# Designing a nanobody against a FABP domain-containing protein

The target is a FABP domain-containing protein from Rhabditida.

Target sequence: MAEKKEYEFKWDGKEIKHRWDGFVKFGNASAVEMTGKNFDKWLKDAGVIDSKNITTTMTGIAFSKITGSKKKANFNETKDILAAVAEDRARKTKKDPQSK

Starting nanobody, numbered sequentially along the chain: EVQLVESGGGLVQPGGSLRLSCAASGFTFNDYEMSWVRQAPGKGLEWVSYIVQILGLINYADSVKGRFTISRDNSKNTLYLQMNSLRAEDTASYYCARIRFLKQKPDVWGQGTLVTVSS

All structures and binding outcomes here are computational predictions, and none has been measured.

## Step 1: Position 105

Problem: The starting binder has no reliable pose, so the contacts of its K105, in CDR3, are unknown. Could K to R at position 105 give a tighter hold?

Solution: No, the predicted hold stays similar. The pose remains unsettled, and the starting design stays the running best.

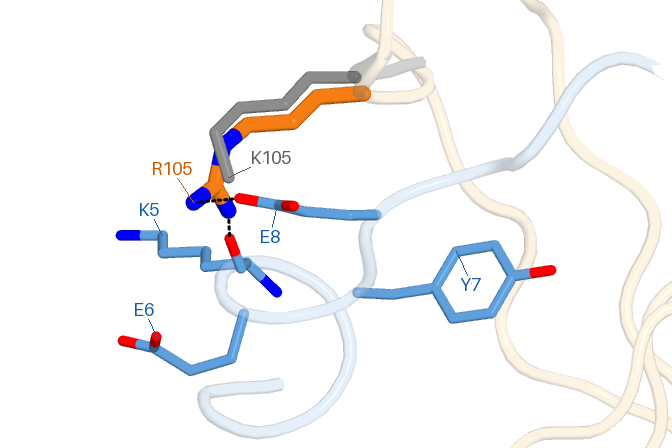
K to R at position 105 near target K5, E6, Y7 and E8, with the old side chain gray, the new one orange and target residues blue. Throughout, dashed lines are the polar contacts of just the one model drawn; the description keeps to bonds found in a majority of the models.

## Step 2: Position 33

Problem: Binder E33, in CDR1, likewise has no dependable contacts. Is E to L at position 33 deleterious to binding?

Solution: No, it is predicted to be advantageous. A credible pose emerges with L33 against target W11, whose ring probably prefers a hydrocarbon neighbor to a charged one. This becomes the running best.

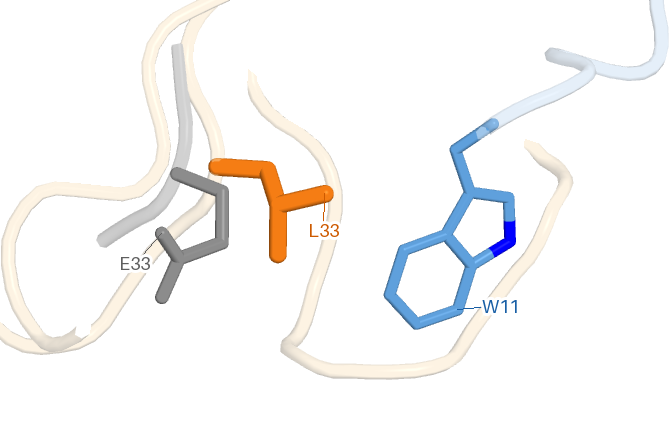
E to L at position 33 beside target W11, with the old binder laid onto the new pose.

## Step 3: Position 54

Problem: Binder I54, in CDR2, nestles among target W42, L43, A46 and V48, and its backbone hydrogen-bonds to W42. Would I regret ordering I to L at position 54?

Solution: Probably; predicted binding gets far worse, and the pose becomes uncertain. Leucine branches farther from the backbone and may fit this arrangement poorly. We keep I54.

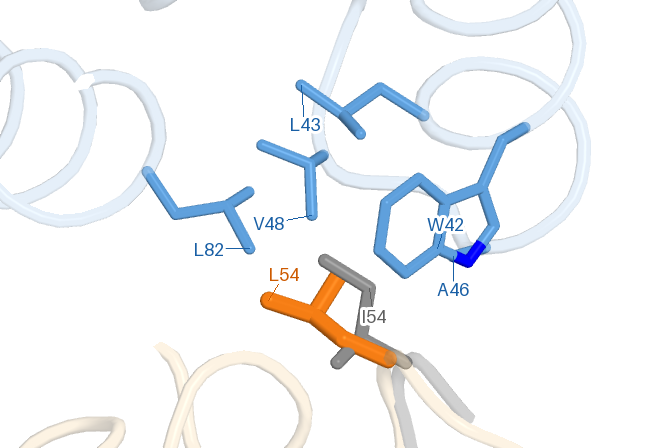
I to L at position 54, laid onto the earlier pose, with target W42, L43, A46, V48 and L82.

## Step 4: Positions 99 and 106

Problem: In CDR3, binder I99 touches target F9, and binder P106 touches target Y7. Is I to V at position 99 with P to F at position 106 an improvement or a regression?

Solution: A large predicted regression, with no trustworthy pose. This pair alone cannot show which replacement is responsible, and neither is kept.

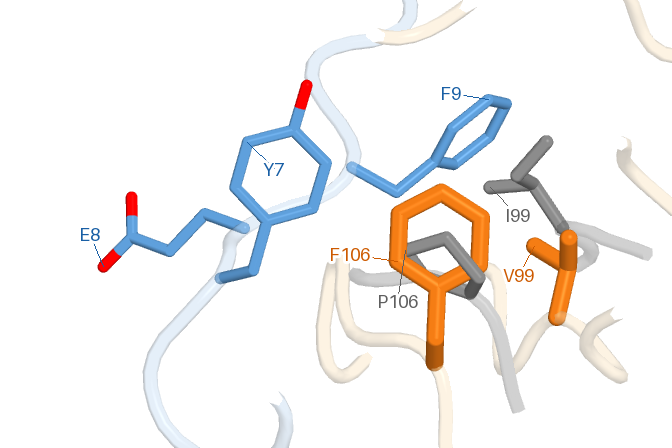
P to F at position 106 and I to V at position 99, with target Y7, E8 and F9.

## Step 5: Position 106

Problem: Binder P106 rests on target Y7. What is the binding consequence of P to F at position 106 alone?

Solution: Decline, says the prediction, again without a settled pose. Proline's compact, rigid ring may shape the loop. The drop is milder than in step 4, suggesting that valine added harm there. P106 stays.

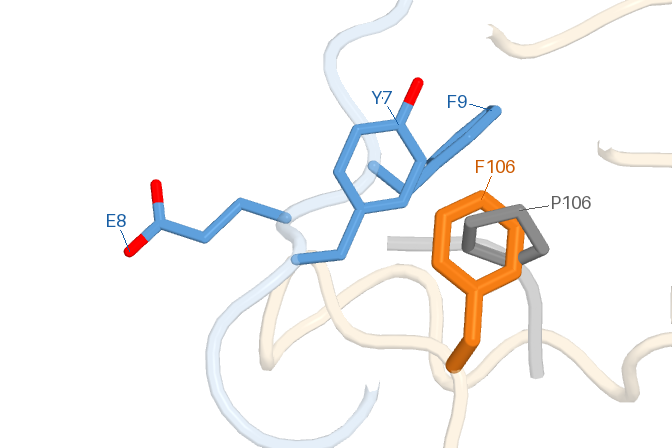
P to F at position 106, with target Y7, E8 and F9.

## Step 6: Positions 30 and 55

Problem: Binder N30, in CDR1, hydrogen-bonds to the backbone of target A46. Binder L55, in CDR2, touches target I16, R19, F23 and W42, with a backbone hydrogen bond to R19. What do N to S at position 30 and L to W at position 55 do to the strength of the complex?

Solution: They are predicted to weaken it, leaving no reliable pose. Serine may be too short or tryptophan too bulky; both are dropped.

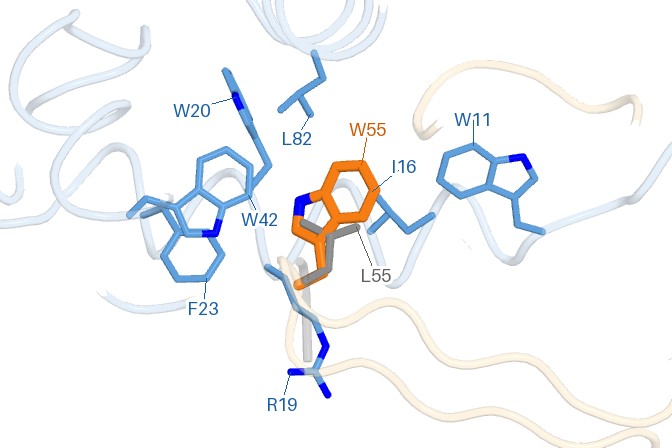
L to W at position 55, with target W11, I16, R19, W20, F23, W42 and L82.

## Step 7: Position 50

Problem: Binder Y50, in CDR2, lies against target F9 and W11 and hydrogen-bonds to the backbone of D12. Could Y to L at position 50 tighten the hold?

Solution: No, the predicted hold is much looser and the pose doubtful. Leucine lacks both the ring and the hydroxyl, and either may matter. Y50 stays.

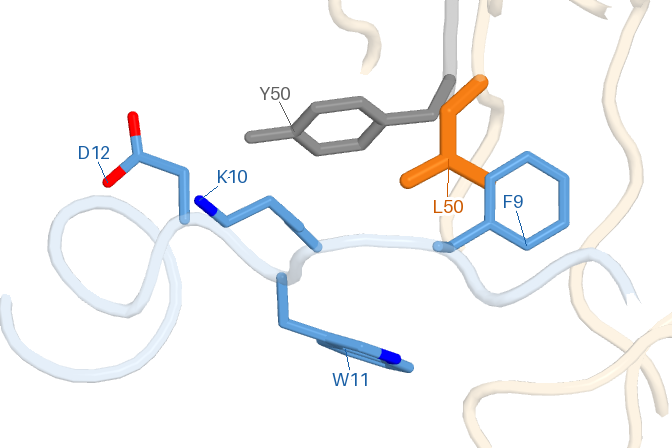
Y to L at position 50, with target F9, K10, W11 and D12.

## Step 8: Positions 33 and 56

Problem: Binder L33 touches target W11, and the backbone of binder G56, in CDR2, hydrogen-bonds to target R19. Is L to M at position 33 with G to K at position 56 deleterious?

Solution: No, it is predicted to be neutral. M33 reaches target F9 as well as W11, and K56 retains the backbone bond. Both seem tolerated, but the running best is unchanged.

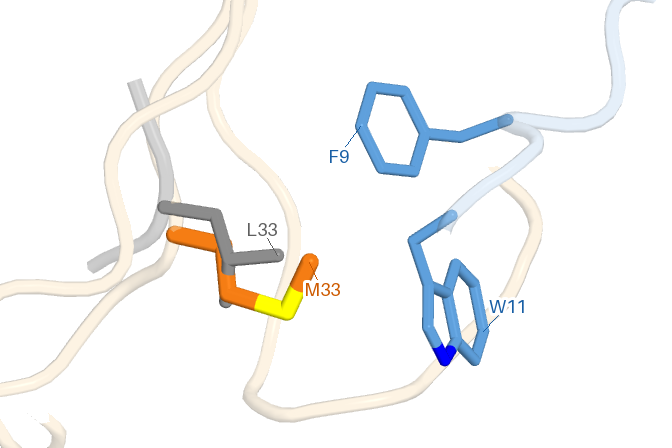
L to M at position 33, with target F9 and W11.

## Step 9: Positions 54 and 104

Problem: Binder I54 sits among target W42, L43, A46 and V48, while binder Q104, in CDR3, shares a backbone hydrogen bond with target F9. Would I regret ordering I to W at position 54 with Q to R at position 104?

Solution: Probably; predicted binding is far worse, with no dependable pose. Tryptophan may crowd the patch, though arginine could share the blame. Neither is kept.

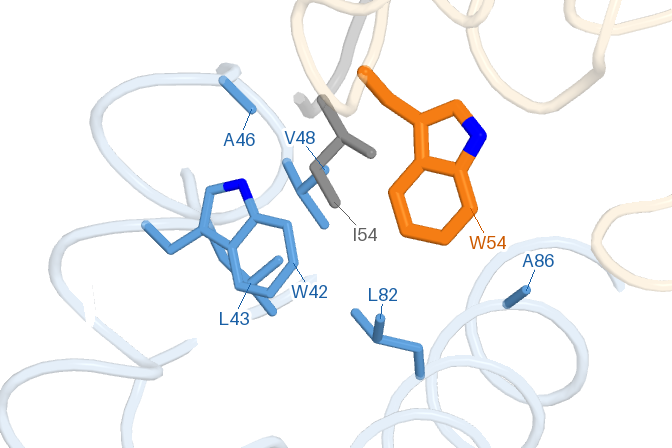
I to W at position 54, with target W42, L43, A46, V48, L82 and A86.

## Step 10: Positions 54 and 102

Problem: Binder I54 still occupies that patch, and binder L102, in CDR3, touches target W11 and K79. Is I to L at position 54 with L to N at position 102 an improvement or a regression?

Solution: A predicted improvement, and the new running best. The pose shifts: L54 meets target V48, L82 and A86, while N102 touches target K79, D80 and A83 and hydrogen-bonds to D80. Since L54 alone fared badly, the polar asparagine probably enables an arrangement that accommodates it.

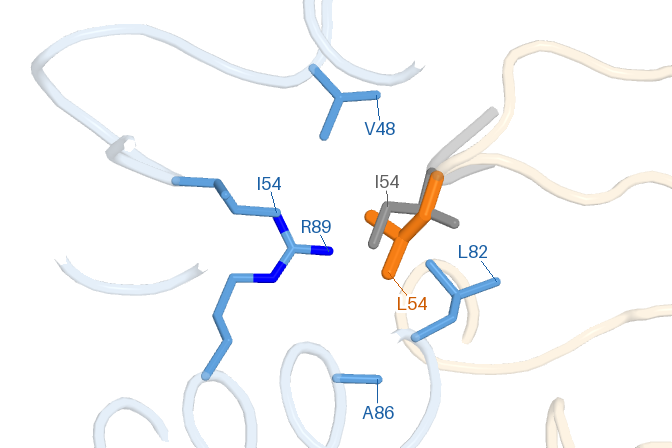
I to L at position 54, with the old binder laid onto the new pose beside target V48, I54, L82, A86 and R89.

## Step 11: Position 104

Problem: Binder Q104 now touches target K10 and D12, hydrogen-bonds to D12, and pairs its backbone with that of F9. What follows from Q to K at position 104?

Solution: Improvement, by prediction. K104 keeps the backbone pairing but lies against target E8, whose negative charge plausibly suits lysine. Binder F101 also gains contact with target W11. This becomes the running best.

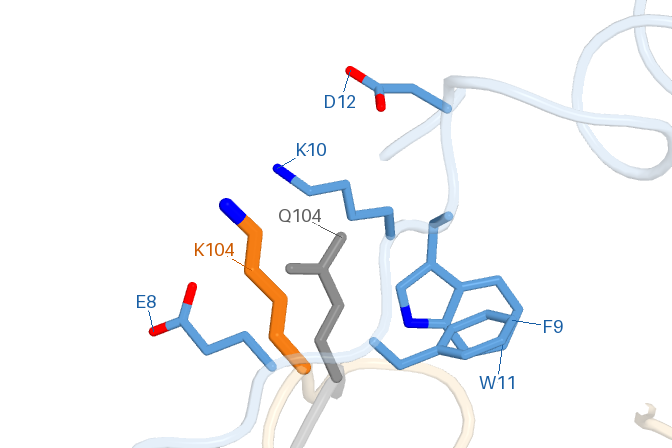
Q to K at position 104, with target E8, F9, K10, W11 and D12.

## Step 12: Positions 99 and 106

Problem: Binder I99 and P106 still touch target F9 and Y7, respectively. On this running best, what do I to V at position 99 and P to F at position 106 do to the complex?

Solution: They greatly weaken it in the model. V99 retains target F9, and F106 spreads over Y7, E8 and F9, but the pose shifts and binder L33 loses target W11. That displacement may outweigh the local gains, and we discard both.

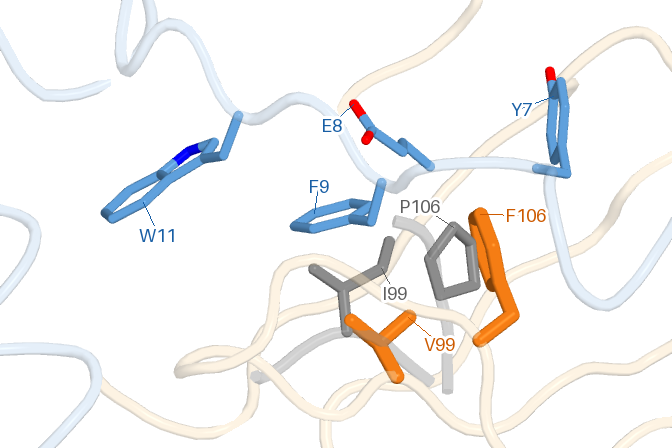
P to F at position 106 and I to V at position 99, with target Y7, E8, F9 and W11.

## Step 13: Position 106

Problem: Binder P106 remains against target Y7. Could P to F at position 106 alone tighten the hold now?

Solution: No, the predicted hold is far looser. F106 again covers target Y7, E8 and F9, while binder L33 loses target F9 and W11, and binder Y50 loses target I16. The larger ring appears enough to displace the binder, so proline stays.

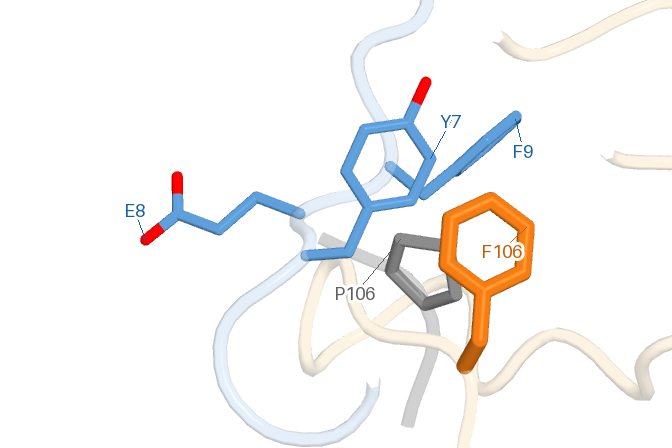
P to F at position 106, with target Y7, E8 and F9.

## Step 14: Positions 101 and 106

Problem: Binder F101, in CDR3, bridges target W11, L82, A83 and A86, and binder P106 touches target Y7. Is F to L at position 101 with P to F at position 106 deleterious?

Solution: Yes, strongly so in the prediction. L101 touches target F9, W11 and A83, and binder L33 and Y50 lose the same partners as in step 13. F106 could explain this, leaving leucine's own effect unclear. Neither is kept.

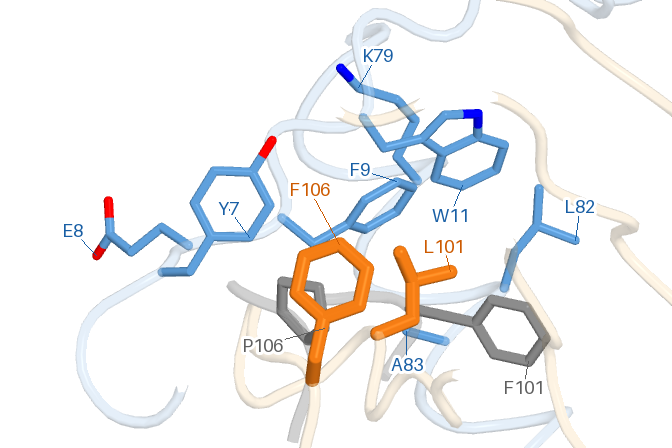
F to L at position 101 and P to F at position 106, with target Y7, E8, F9, W11, K79, L82 and A83.

## Step 15: Position 102

Problem: Binder N102 touches target K79, D80 and A83 and hydrogen-bonds to D80. Would I regret ordering N to R at position 102?

Solution: Probably; predicted binding gets much worse. R102 reaches target A83 and E87 but gives up the D80 bond, and binder K103 loses its backbone bond to target W11. Arginine seems too long here, despite the nearby acids. N102 stays.

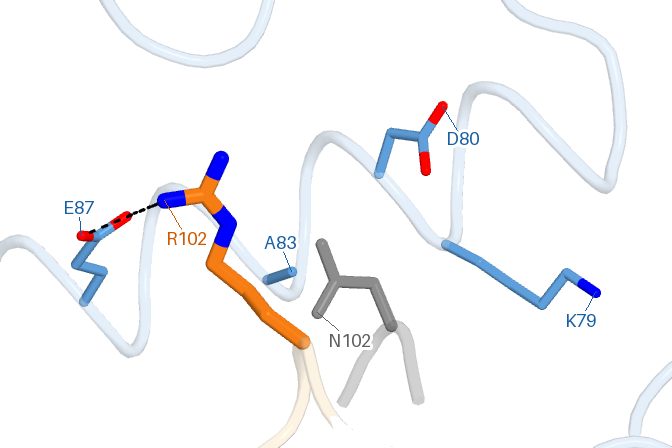
N to R at position 102, with target K79, D80, A83 and E87.

## Step 16: Position 100

Problem: Binder R100, in CDR3, only grazes target W11 and E87. Is R to N at position 100 an improvement or a regression?

Solution: A large predicted regression. N100 touches target A83, while binder L54 and F101 both lose target A86. Arginine's sparse contacts do not explain so large a drop; it may support the loop or attract target E87. R100 stays.

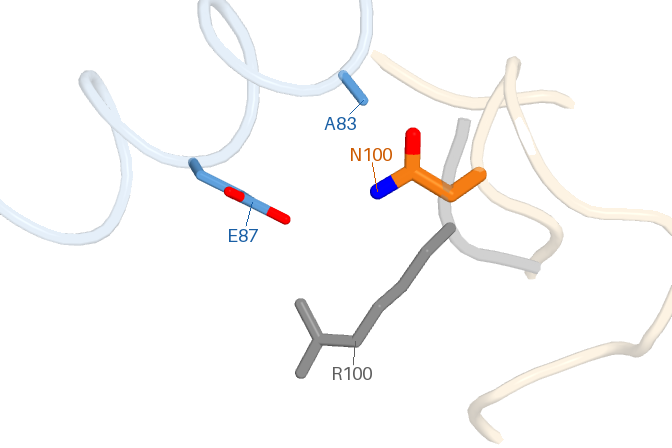
R to N at position 100, with target A83 and E87.

## What this target wants

The best design comes from step 11 and carries E to L at position 33, I to L at position 54, L to N at position 102 and Q to K at position 104. It is predicted to bind far better than the start, with moderate confidence in the modelled interface.

Final sequence: EVQLVESGGGLVQPGGSLRLSCAASGFTFNDYLMSWVRQAPGKGLEWVSYIVQLLGLINYADSVKGRFTISRDNSKNTLYLQMNSLRAEDTASYYCARIRFNKKKPDVWGQGTLVTVSS

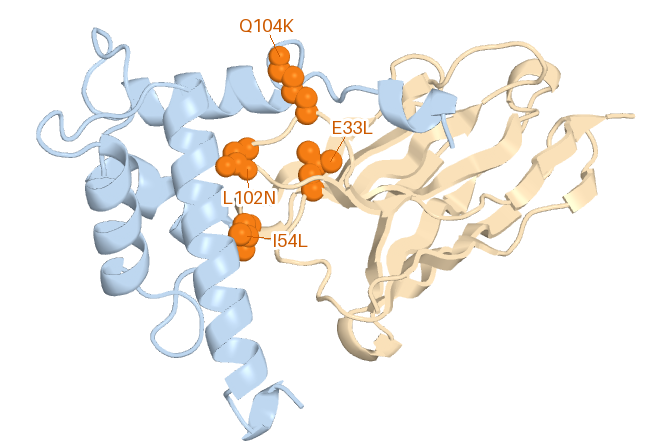
The whole final complex, with the target pale blue, the binder pale orange and side chains that differ from the start as orange spheres.

The predictions favor nonpolar and aromatic cover for target Y7, F9 and W11, supplied by binder L33, Y50, I99, F101 and P106. Binder framework residues V37, L45 and W109 also surround target Y7. Along the target's helices, binder L54, L55 and F101 share the hydrophobic surface around L82, with leucine at 54 favored only alongside the replacement at 102.

At the polar sites, the predictions favor a short hydrogen-bonding side chain at binder 102 for target D80, and lysine at binder 104 beside target E8. Binder D31 forms a salt bridge with target R89, and the backbones of binder 103 and 104 hydrogen-bond to target W11 and F9.

They disfavor glutamate at binder 33, leucine at 50, asparagine at 100, arginine at 102 and phenylalanine at 106. A side chain that touches more of the target can still lower predicted binding when contacts elsewhere are lost.